# Editing a nanobody against UPF0235 protein Enr8_19100

The target was UPF0235 protein Enr8_19100 from Planctomycetia.

Target sequence: MIDLQPHDHGVLLPVRALPGAKKNELRGEQEGALKVSVTAAPEDGKANKAIVQLLSKQLKLRKSQLEIVSGLTSRQKKVLVARIEMDELREKIAAALQTG

Starting nanobody, numbered sequentially rather than by an antibody scheme: QVQLVESGGGLVQAGGSLRLSCAASGFISDKSWFHWYRQAPGKEREWVAAISRSTGKTHYADSVKGRFTISRDNAKNTVYLQMNSLKPEDTAVYYCNVLIPLRSGLVEEYWGQGTQVTVSA

Predicted structure:
Amino acid sequence: MIDLQPHDHGVLLPVRALPGAKKNELRGEQEGALKVSVTAAPEDGKANKAIVQLLSKQLKLRKSQLEIVSGLTSRQKKVLVARIEMDELREKIAAALQTG
Amino acid sequence: QVQLVESGGGLVQAGGSLRLSCAASGFISDKSWFHWYRQAPGKEREWVAAISRSTGKTHYADSVKGRFTISRDNAKNTVYLQMNSLKPEDTAVYYCNVLIPLRSGLVEEYWGQGTQVTVSA
Repeated sequence: MIDLQPHDHGVLLPVRALPGAKKNELRGEQEGALKVSVTAAPEDGKANKAIVQLLSKQLKLRKSQLEIVSGLTSRQKKVLVARIEMDELREKIAAALQTG
Repeated sequence: QVQLVESGGGLVQAGGSLRLSCAASGFISDKSWFHWYRQAPGKEREWVAAISRSTGKTHYADSVKGRFTISRDNAKNTVYLQMNSLKPEDTAVYYCNVLIPLRSGLVEEYWGQGTQVTVSA
């Protein structure tokens, strides 16, 4: 189960990043976080940018709704998803993980 | 700097009630959010309830709606979880959590050590 947290103007989504992977994909959940693999290297914010792009595409959200607000240099991150309710975000995540 | 201490856990029979407290020390900004989580033996931790420090807006997991009430006392920097109509499946360690937004736009997260709640049939 992913530990979504209510926050001002949206929902915090915990992410466990897997940079330098073979492909960009959502990898399921682990320890309350959404596992996200990206091919980009971890340096200079490249993985962070790739994570936001992947989440936008896979969860069908605008990039402007997404911002990494915790763990900029850590594999354990929190992404603020603006202007969404917890139930809606949980449904989008479930749908994205089922199409794999 | 920020420390959270939970209390109020214990053993209670099904149908009973408990009130948990989470006392926070250190600097807690008005825009902070307090959360309760719980973790049952052999299961993953799950979110239970949240309250905004500034507005008092609340959110609840479906499994506890109508039975649990989160509340706050900002003067004491304390958050409560009133748990009514308790069921054996509510048995868990309950954790307090606070999210503190910084001026940079980032958030800091702090956890308490937890308090055990046991509901017997």

All structures and shifts in binding below were computed predictions, and none was checked by experiment.

1. E109D, in the binder's CDR3, ranked lower than the starting design, which served as the first baseline. Glu109 had formed a salt bridge with target Lys78, and the variant could not be placed reliably on the target. Aspartate keeps the charge but is a methylene shorter, so reach may have mattered.

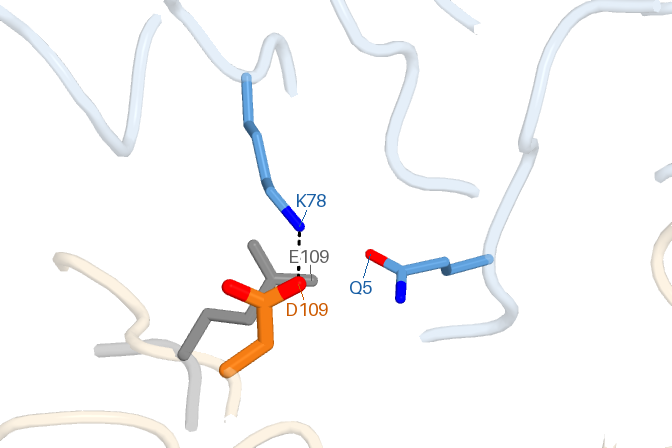
E109D beside target Gln5 and Lys78, with the old side chain in gray, the new one in orange and target residues in blue. These views use one predicted model apiece and draw its polar contacts as dashes; a bond that most other predictions lack is treated as absent in the text.

2. With A50L in CDR2, the design ranked lower. Ala50 had rested against target Pro6, whereas the leucine variant had no dependable pose. A branched, nonpolar side chain may have fitted poorly beside the rigid proline ring.

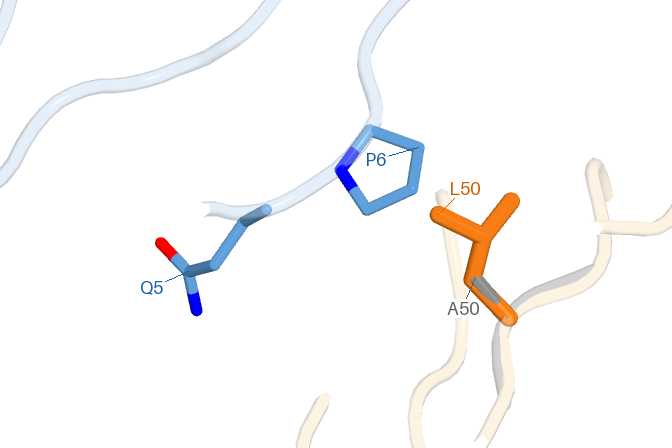
A50L laid onto the earlier pose, near target Gln5 and Pro6.

3. This round paired H59Y in CDR2 with L106G in CDR3 and ranked lower. In the baseline, His59 touched target Pro6, and Leu106 lay against target Val69 and Leu72. The variant's placement was uncertain. Glycine removes the side chain and loosens the backbone, a plausible cost, but neither edit was tested alone.

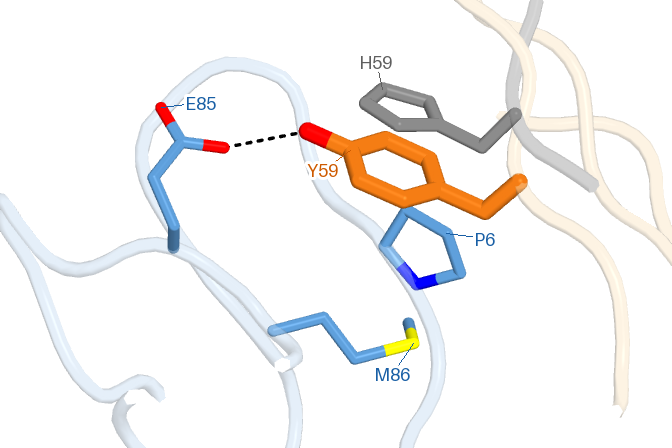
H59Y with target Pro6, Glu85 and Met86.

4. L106F ranked lower than the baseline. Phenylalanine preserved the hydrophobic character with which leucine had met target Val69 and Leu72, yet no convincing complex emerged. Being large and nonpolar was apparently not enough in this background.

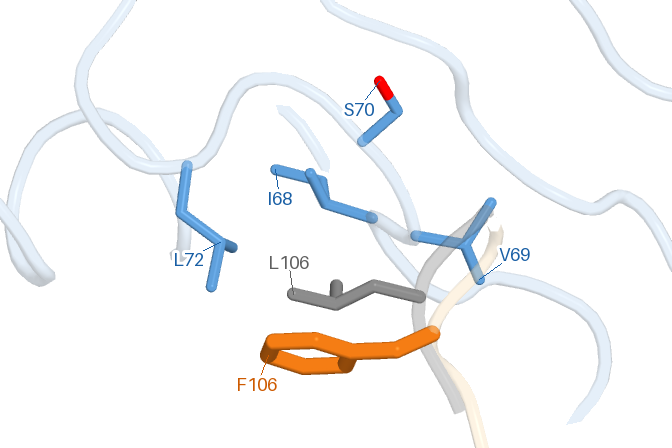
L106F beside target Ile68, Val69, Ser70 and Leu72.

5. The E109N variant ranked lower. Asparagine is neutral and could not reproduce the salt bridge from Glu109 to target Lys78, and the modelled pose was unreliable. Together with round 1, this suggested that the position benefited from glutamate's length and probably its charge.

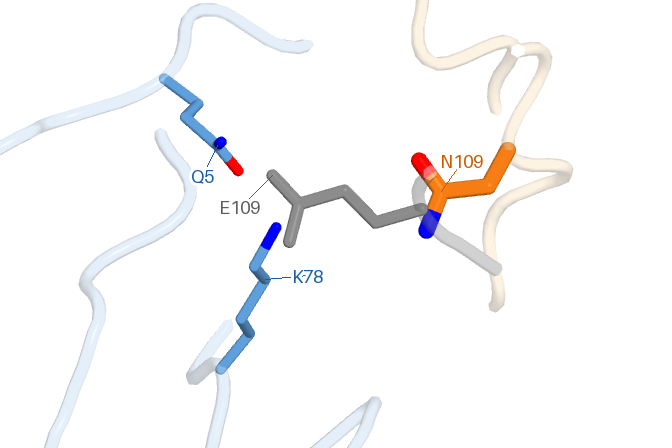
E109N near target Gln5 and Lys78.

6. A50R in CDR2 and P101I in CDR3 together ranked higher, and both entered the baseline. Arg50 kept alanine's contact with target Pro6 while adding a salt bridge to target Asp3 and a hydrogen bond to the backbone of target Leu4. Ile101 settled against target His7, whereas Pro101 had made no consistent contact. Elsewhere, binder Lys31 gained packing and a salt bridge with target Asp8, and binder Tyr37 gained a hydrogen bond to target Asp3. Binder Trp33 let go of target His7 and Asp8, and binder His59 left target Pro6. Unlike leucine, arginine has a slender stem and a charged tip, which may have let it pass the proline and reach an acidic partner. The gain could not be assigned to either edit separately.

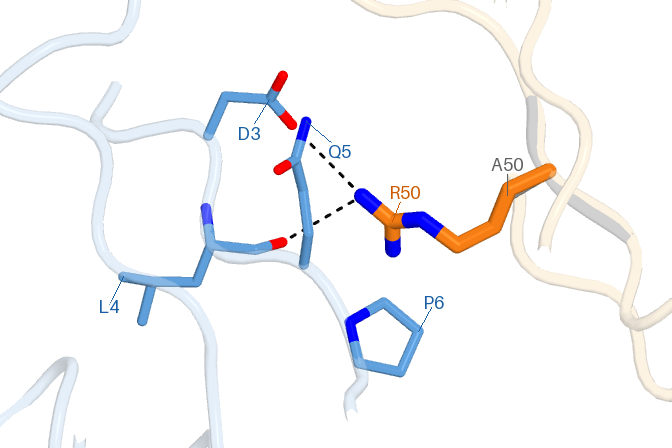
A50R with target Asp3, Leu4, Gln5 and Pro6, the old binder laid onto the new pose.

7. W33F, in CDR1, ranked far lower than the new baseline. Trp33 had lain against target Pro6, and the variant found no trustworthy placement. Proline rings often sit well on aromatic faces, and phenylalanine's smaller face may have covered this one inadequately.

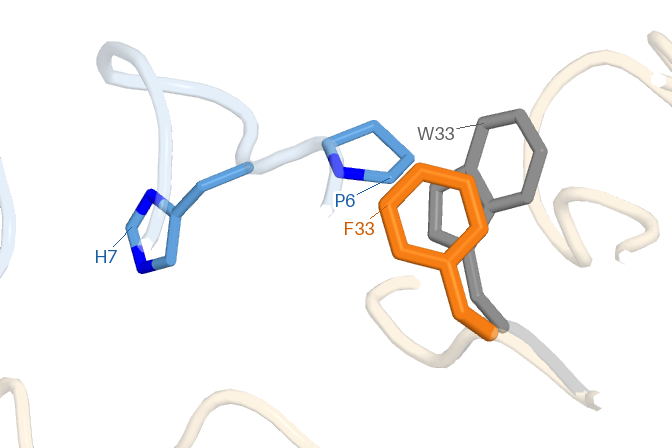
W33F laid onto the earlier pose, beside target Pro6 and His7.

8. Combining R50L with E109Y gave a design that ranked far lower. The edits removed the charges behind the salt bridges from Arg50 to target Asp3 and from Glu109 to target Lys78. Leucine also lacked a side-chain donor for the backbone of target Leu4. No reliable complex was predicted. Losing these polar links was a likely cause, though each edit's share remained unknown.

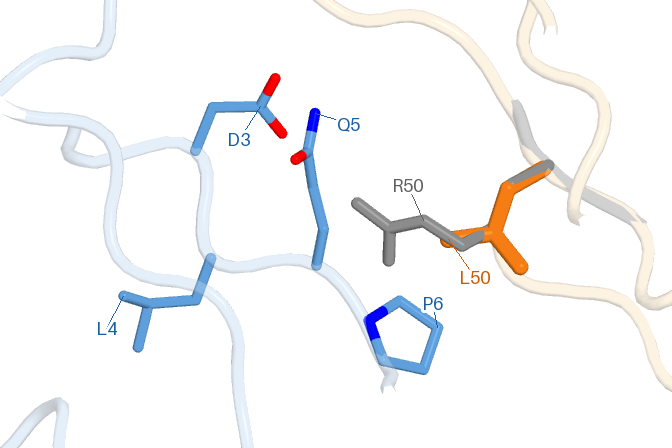
R50L laid onto the earlier pose, with target Asp3, Leu4, Gln5 and Pro6.

9. The CDR3 edit L99H ranked lower. Leu99 had nestled against target Gln5 and Lys78. His99 stayed on Gln5 and added a hydrogen bond to it but no longer touched Lys78, and binder Glu109 also lost its packing against that lysine. The new hydrogen bond apparently did not repay the loss of contact around the lysine's long side chain.

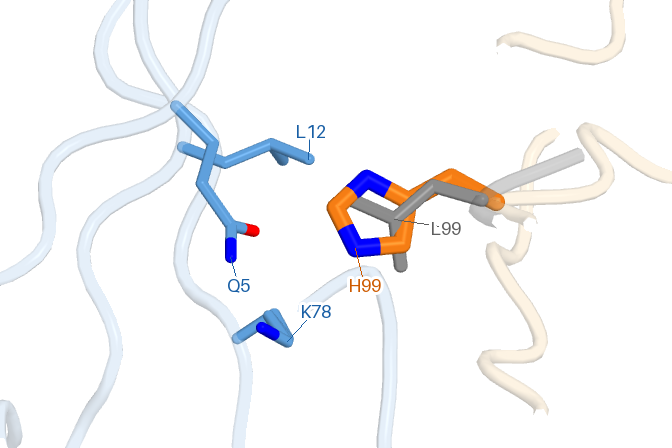
L99H among target Gln5, Leu12 and Lys78.

10. With W33Y, the design ranked lower. The pose was too uncertain to show whether tyrosine kept tryptophan's contact with target Pro6. The drop was smaller than with phenylalanine, but neither six-membered ring replaced the broader indole.

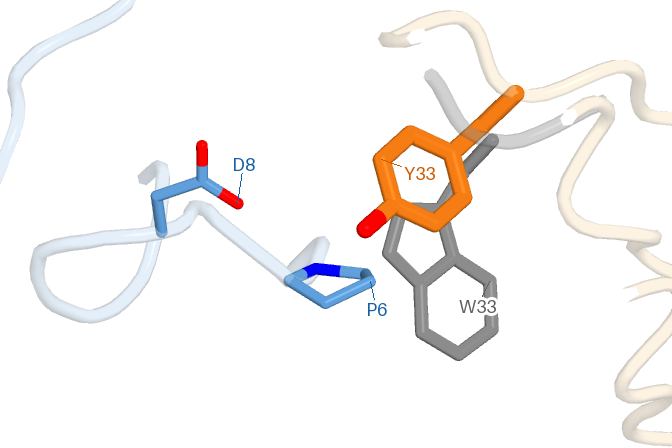
W33Y near target Pro6 and Asp8.

11. R50E and V107I, made together, ranked far lower. Arg50 had paired with target Asp3, while binder Val107 had touched target Leu12 and Val69 and shared a backbone-to-backbone hydrogen bond with Val69. The variant could not be positioned with confidence. Glutamate would be expected to repel Asp3, and isoleucine might have crowded the backbone pairing, but this round did not separate those possibilities.

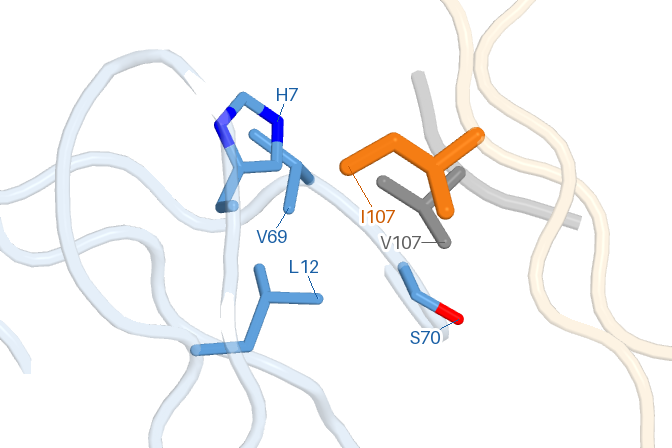
V107I laid onto the earlier pose, with target His7, Leu12, Val69 and Ser70.

12. L106V ranked far lower. In this baseline Leu106 leaned on target Val69, a strand residue, and with valine no dependable pose remained. Valine is shorter and branches next to the backbone, so it may have fallen short of the strand or constrained CDR3.

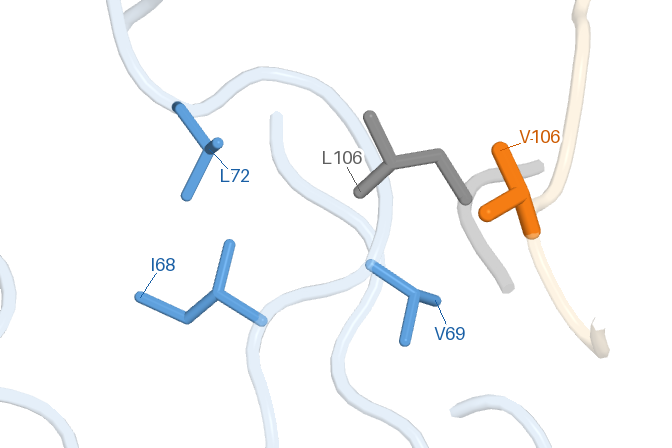
L106V beside target Ile68, Val69 and Leu72.

13. The design carrying W33N ranked far lower. Asparagine offered no aromatic face to replace the one that Trp33 had presented to target Pro6, and the complex was poorly defined. This agreed with the earlier signs that the position favored a broad ring system.

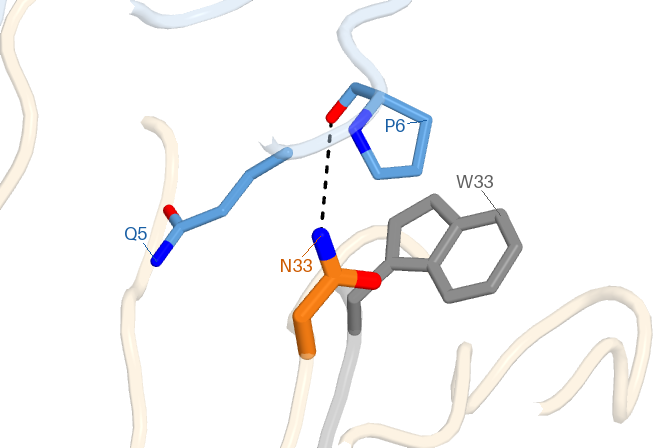
W33N with target Gln5 and Pro6.

14. After L99K, the design ranked far lower. Leucine had supplied a nonpolar surface to target Gln5 and Lys78, and the lysine variant had no credible placement. A positive charge there might have repelled Lys78 or competed with it for binder Glu109. As with histidine, a more polar residue seemed a poor substitute.

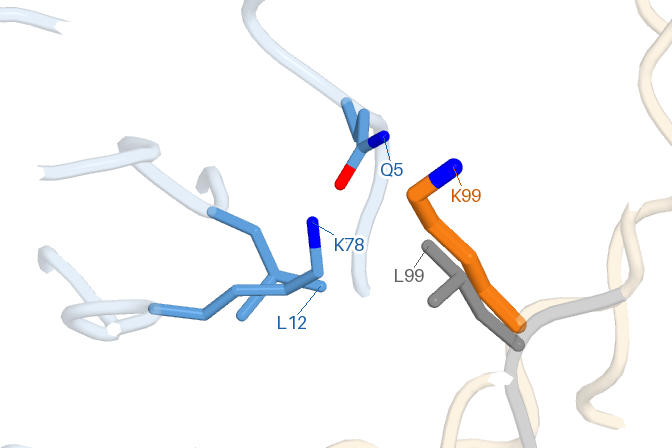
L99K laid onto the earlier pose, among target Gln5, Leu12 and Lys78.

15. L106I ranked far lower than the baseline. Leucine's contact with target Val69 gave way to an uncertain pose. Isoleucine matches leucine in size but, like valine, branches at the beta carbon, which pointed to shape as the problem.

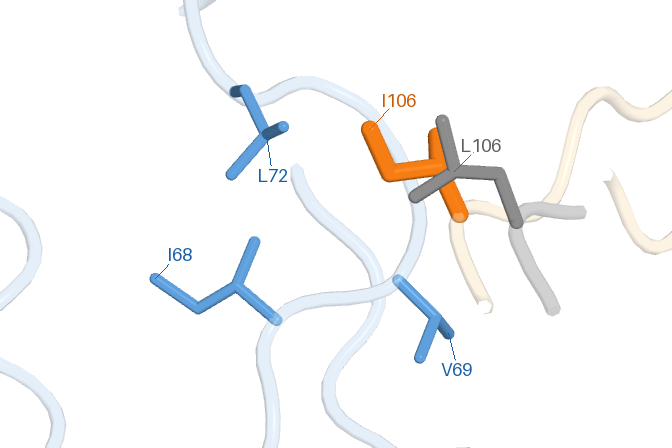
L106I near target Ile68, Val69 and Leu72.

16. L106Y ranked higher and was carried forward. Tyr106 lay against target Val69 as leucine had, and the new contacts appeared elsewhere in CDR3. Binder Leu99 reached target Leu12, binder Val107 met target Lys78, and the backbone of binder Gly105 formed a hydrogen bond to target His7. Tyrosine may therefore have helped seat the whole loop. Phenylalanine had ranked lower in round 4, before A50R and P101I were present, so either the hydroxyl or the changed background could have made the difference.

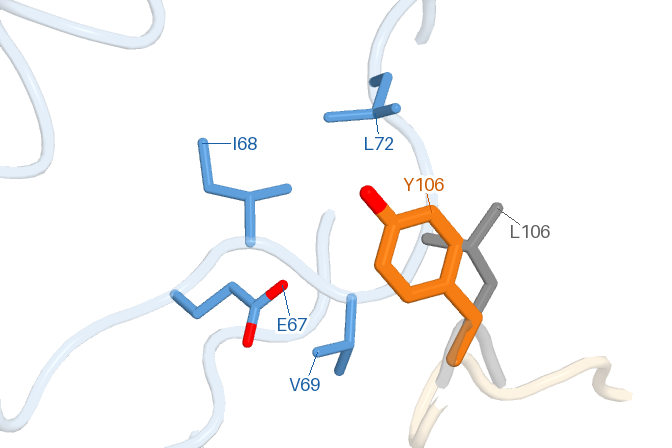
L106Y beside target Glu67, Ile68, Val69 and Leu72.

17. With H35N in CDR1, the design ranked higher and became the baseline. His35 had only grazed target Gln5, and Asn35 made no persistent contact with the target. The contacts did not explain the gain.

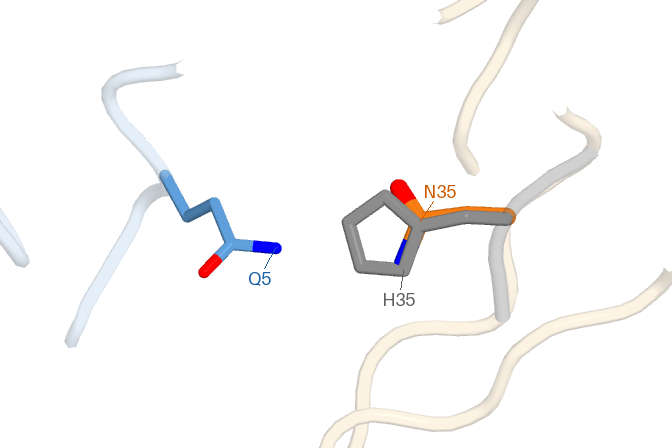
H35N near target Gln5.

18. S32A, in CDR1, ranked about level with the baseline and was not kept. Neither serine nor alanine engaged the target consistently, so the hydroxyl appeared to matter little.

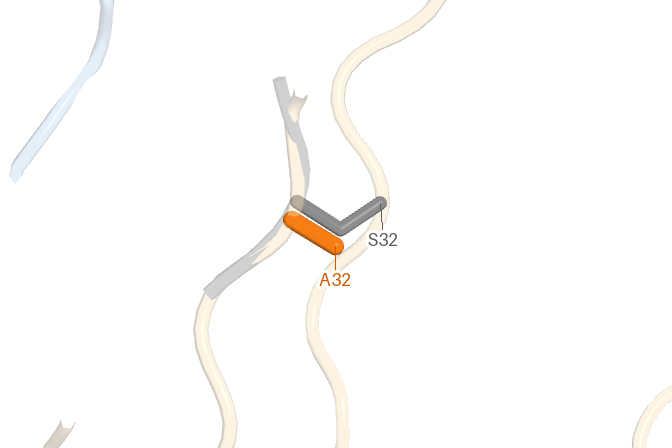
S32A, with no target residue close enough to be drawn.

19. The CDR3 edits I101T and G105Y together ranked lower. Thr101 still touched target His7, as isoleucine had. Tyr105 retained glycine's backbone hydrogen bond to His7 and added packing against target His9 and Leu80, so the contacts alone did not account for the drop. Threonine's smaller nonpolar surface or the loss of glycine's flexibility might have contributed, but neither edit was isolated.

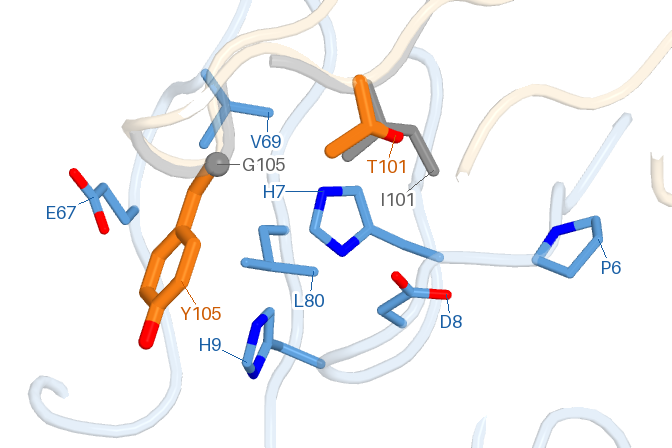
G105Y and I101T with nearby target residues, including His7, His9 and Leu80.

The best design was the baseline from round 17, carrying H35N, A50R, P101I and L106Y. It ranked far higher than the starting nanobody, and its interface was predicted with confidence.

Final sequence: QVQLVESGGGLVQAGGSLRLSCAASGFISDKSWFNWYRQAPGKEREWVARISRSTGKTHYADSVKGRFTISRDNAKNTVYLQMNSLKPEDTAVYYCNVLIILRSGYVEEYWGQGTQVTVSA

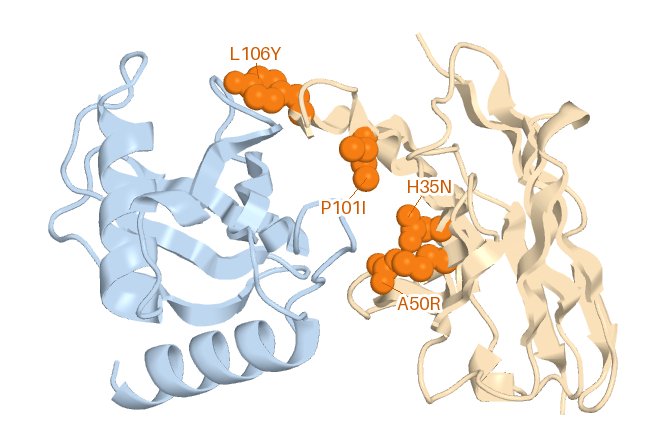
The whole final complex, with the target in pale blue, the binder in pale orange and side chains that differ from the start as orange spheres.

The predictions favored a binder that engaged both the target's loop from Asp3 to Asp8 and its strand residues Leu12, Val69 and Lys78. At the loop, the preferred design met acidic residues with positive charges: binder Arg50 paired with target Asp3, and binder Lys31 with target Asp8. Binder Trp33 covered target Pro6 and outranked every smaller replacement tried. Binder Tyr37 formed hydrogen bonds to target Asp3 and Gln5, while binder Ile101 and the Gly105 backbone met target His7. Apart from Trp33, these residues were never replaced singly, so their individual importance was less certain. Asparagine was preferred to histidine at binder position 35 despite making no lasting contact.

On the strands, the predictions favored nonpolar binder Leu99 against target Leu12 and Lys78 as well as the loop's Gln5, and a full-length glutamate at binder position 109 to pair with Lys78. Binder Val107 joined its backbone to that of target Val69, and binder Tyr106 lay against target Val69 and Leu72 in the final model. The predictions disfavored smaller side chains at binder position 33, polar or positive ones at 99, beta-branched ones at 106 and shorter ones at 109. Designs with leucine or glutamate at binder position 50 also ranked lower. Extra contacts did not guarantee better predicted binding, which seemed to depend on matching the reach, shape and charge of each side chain to its partner.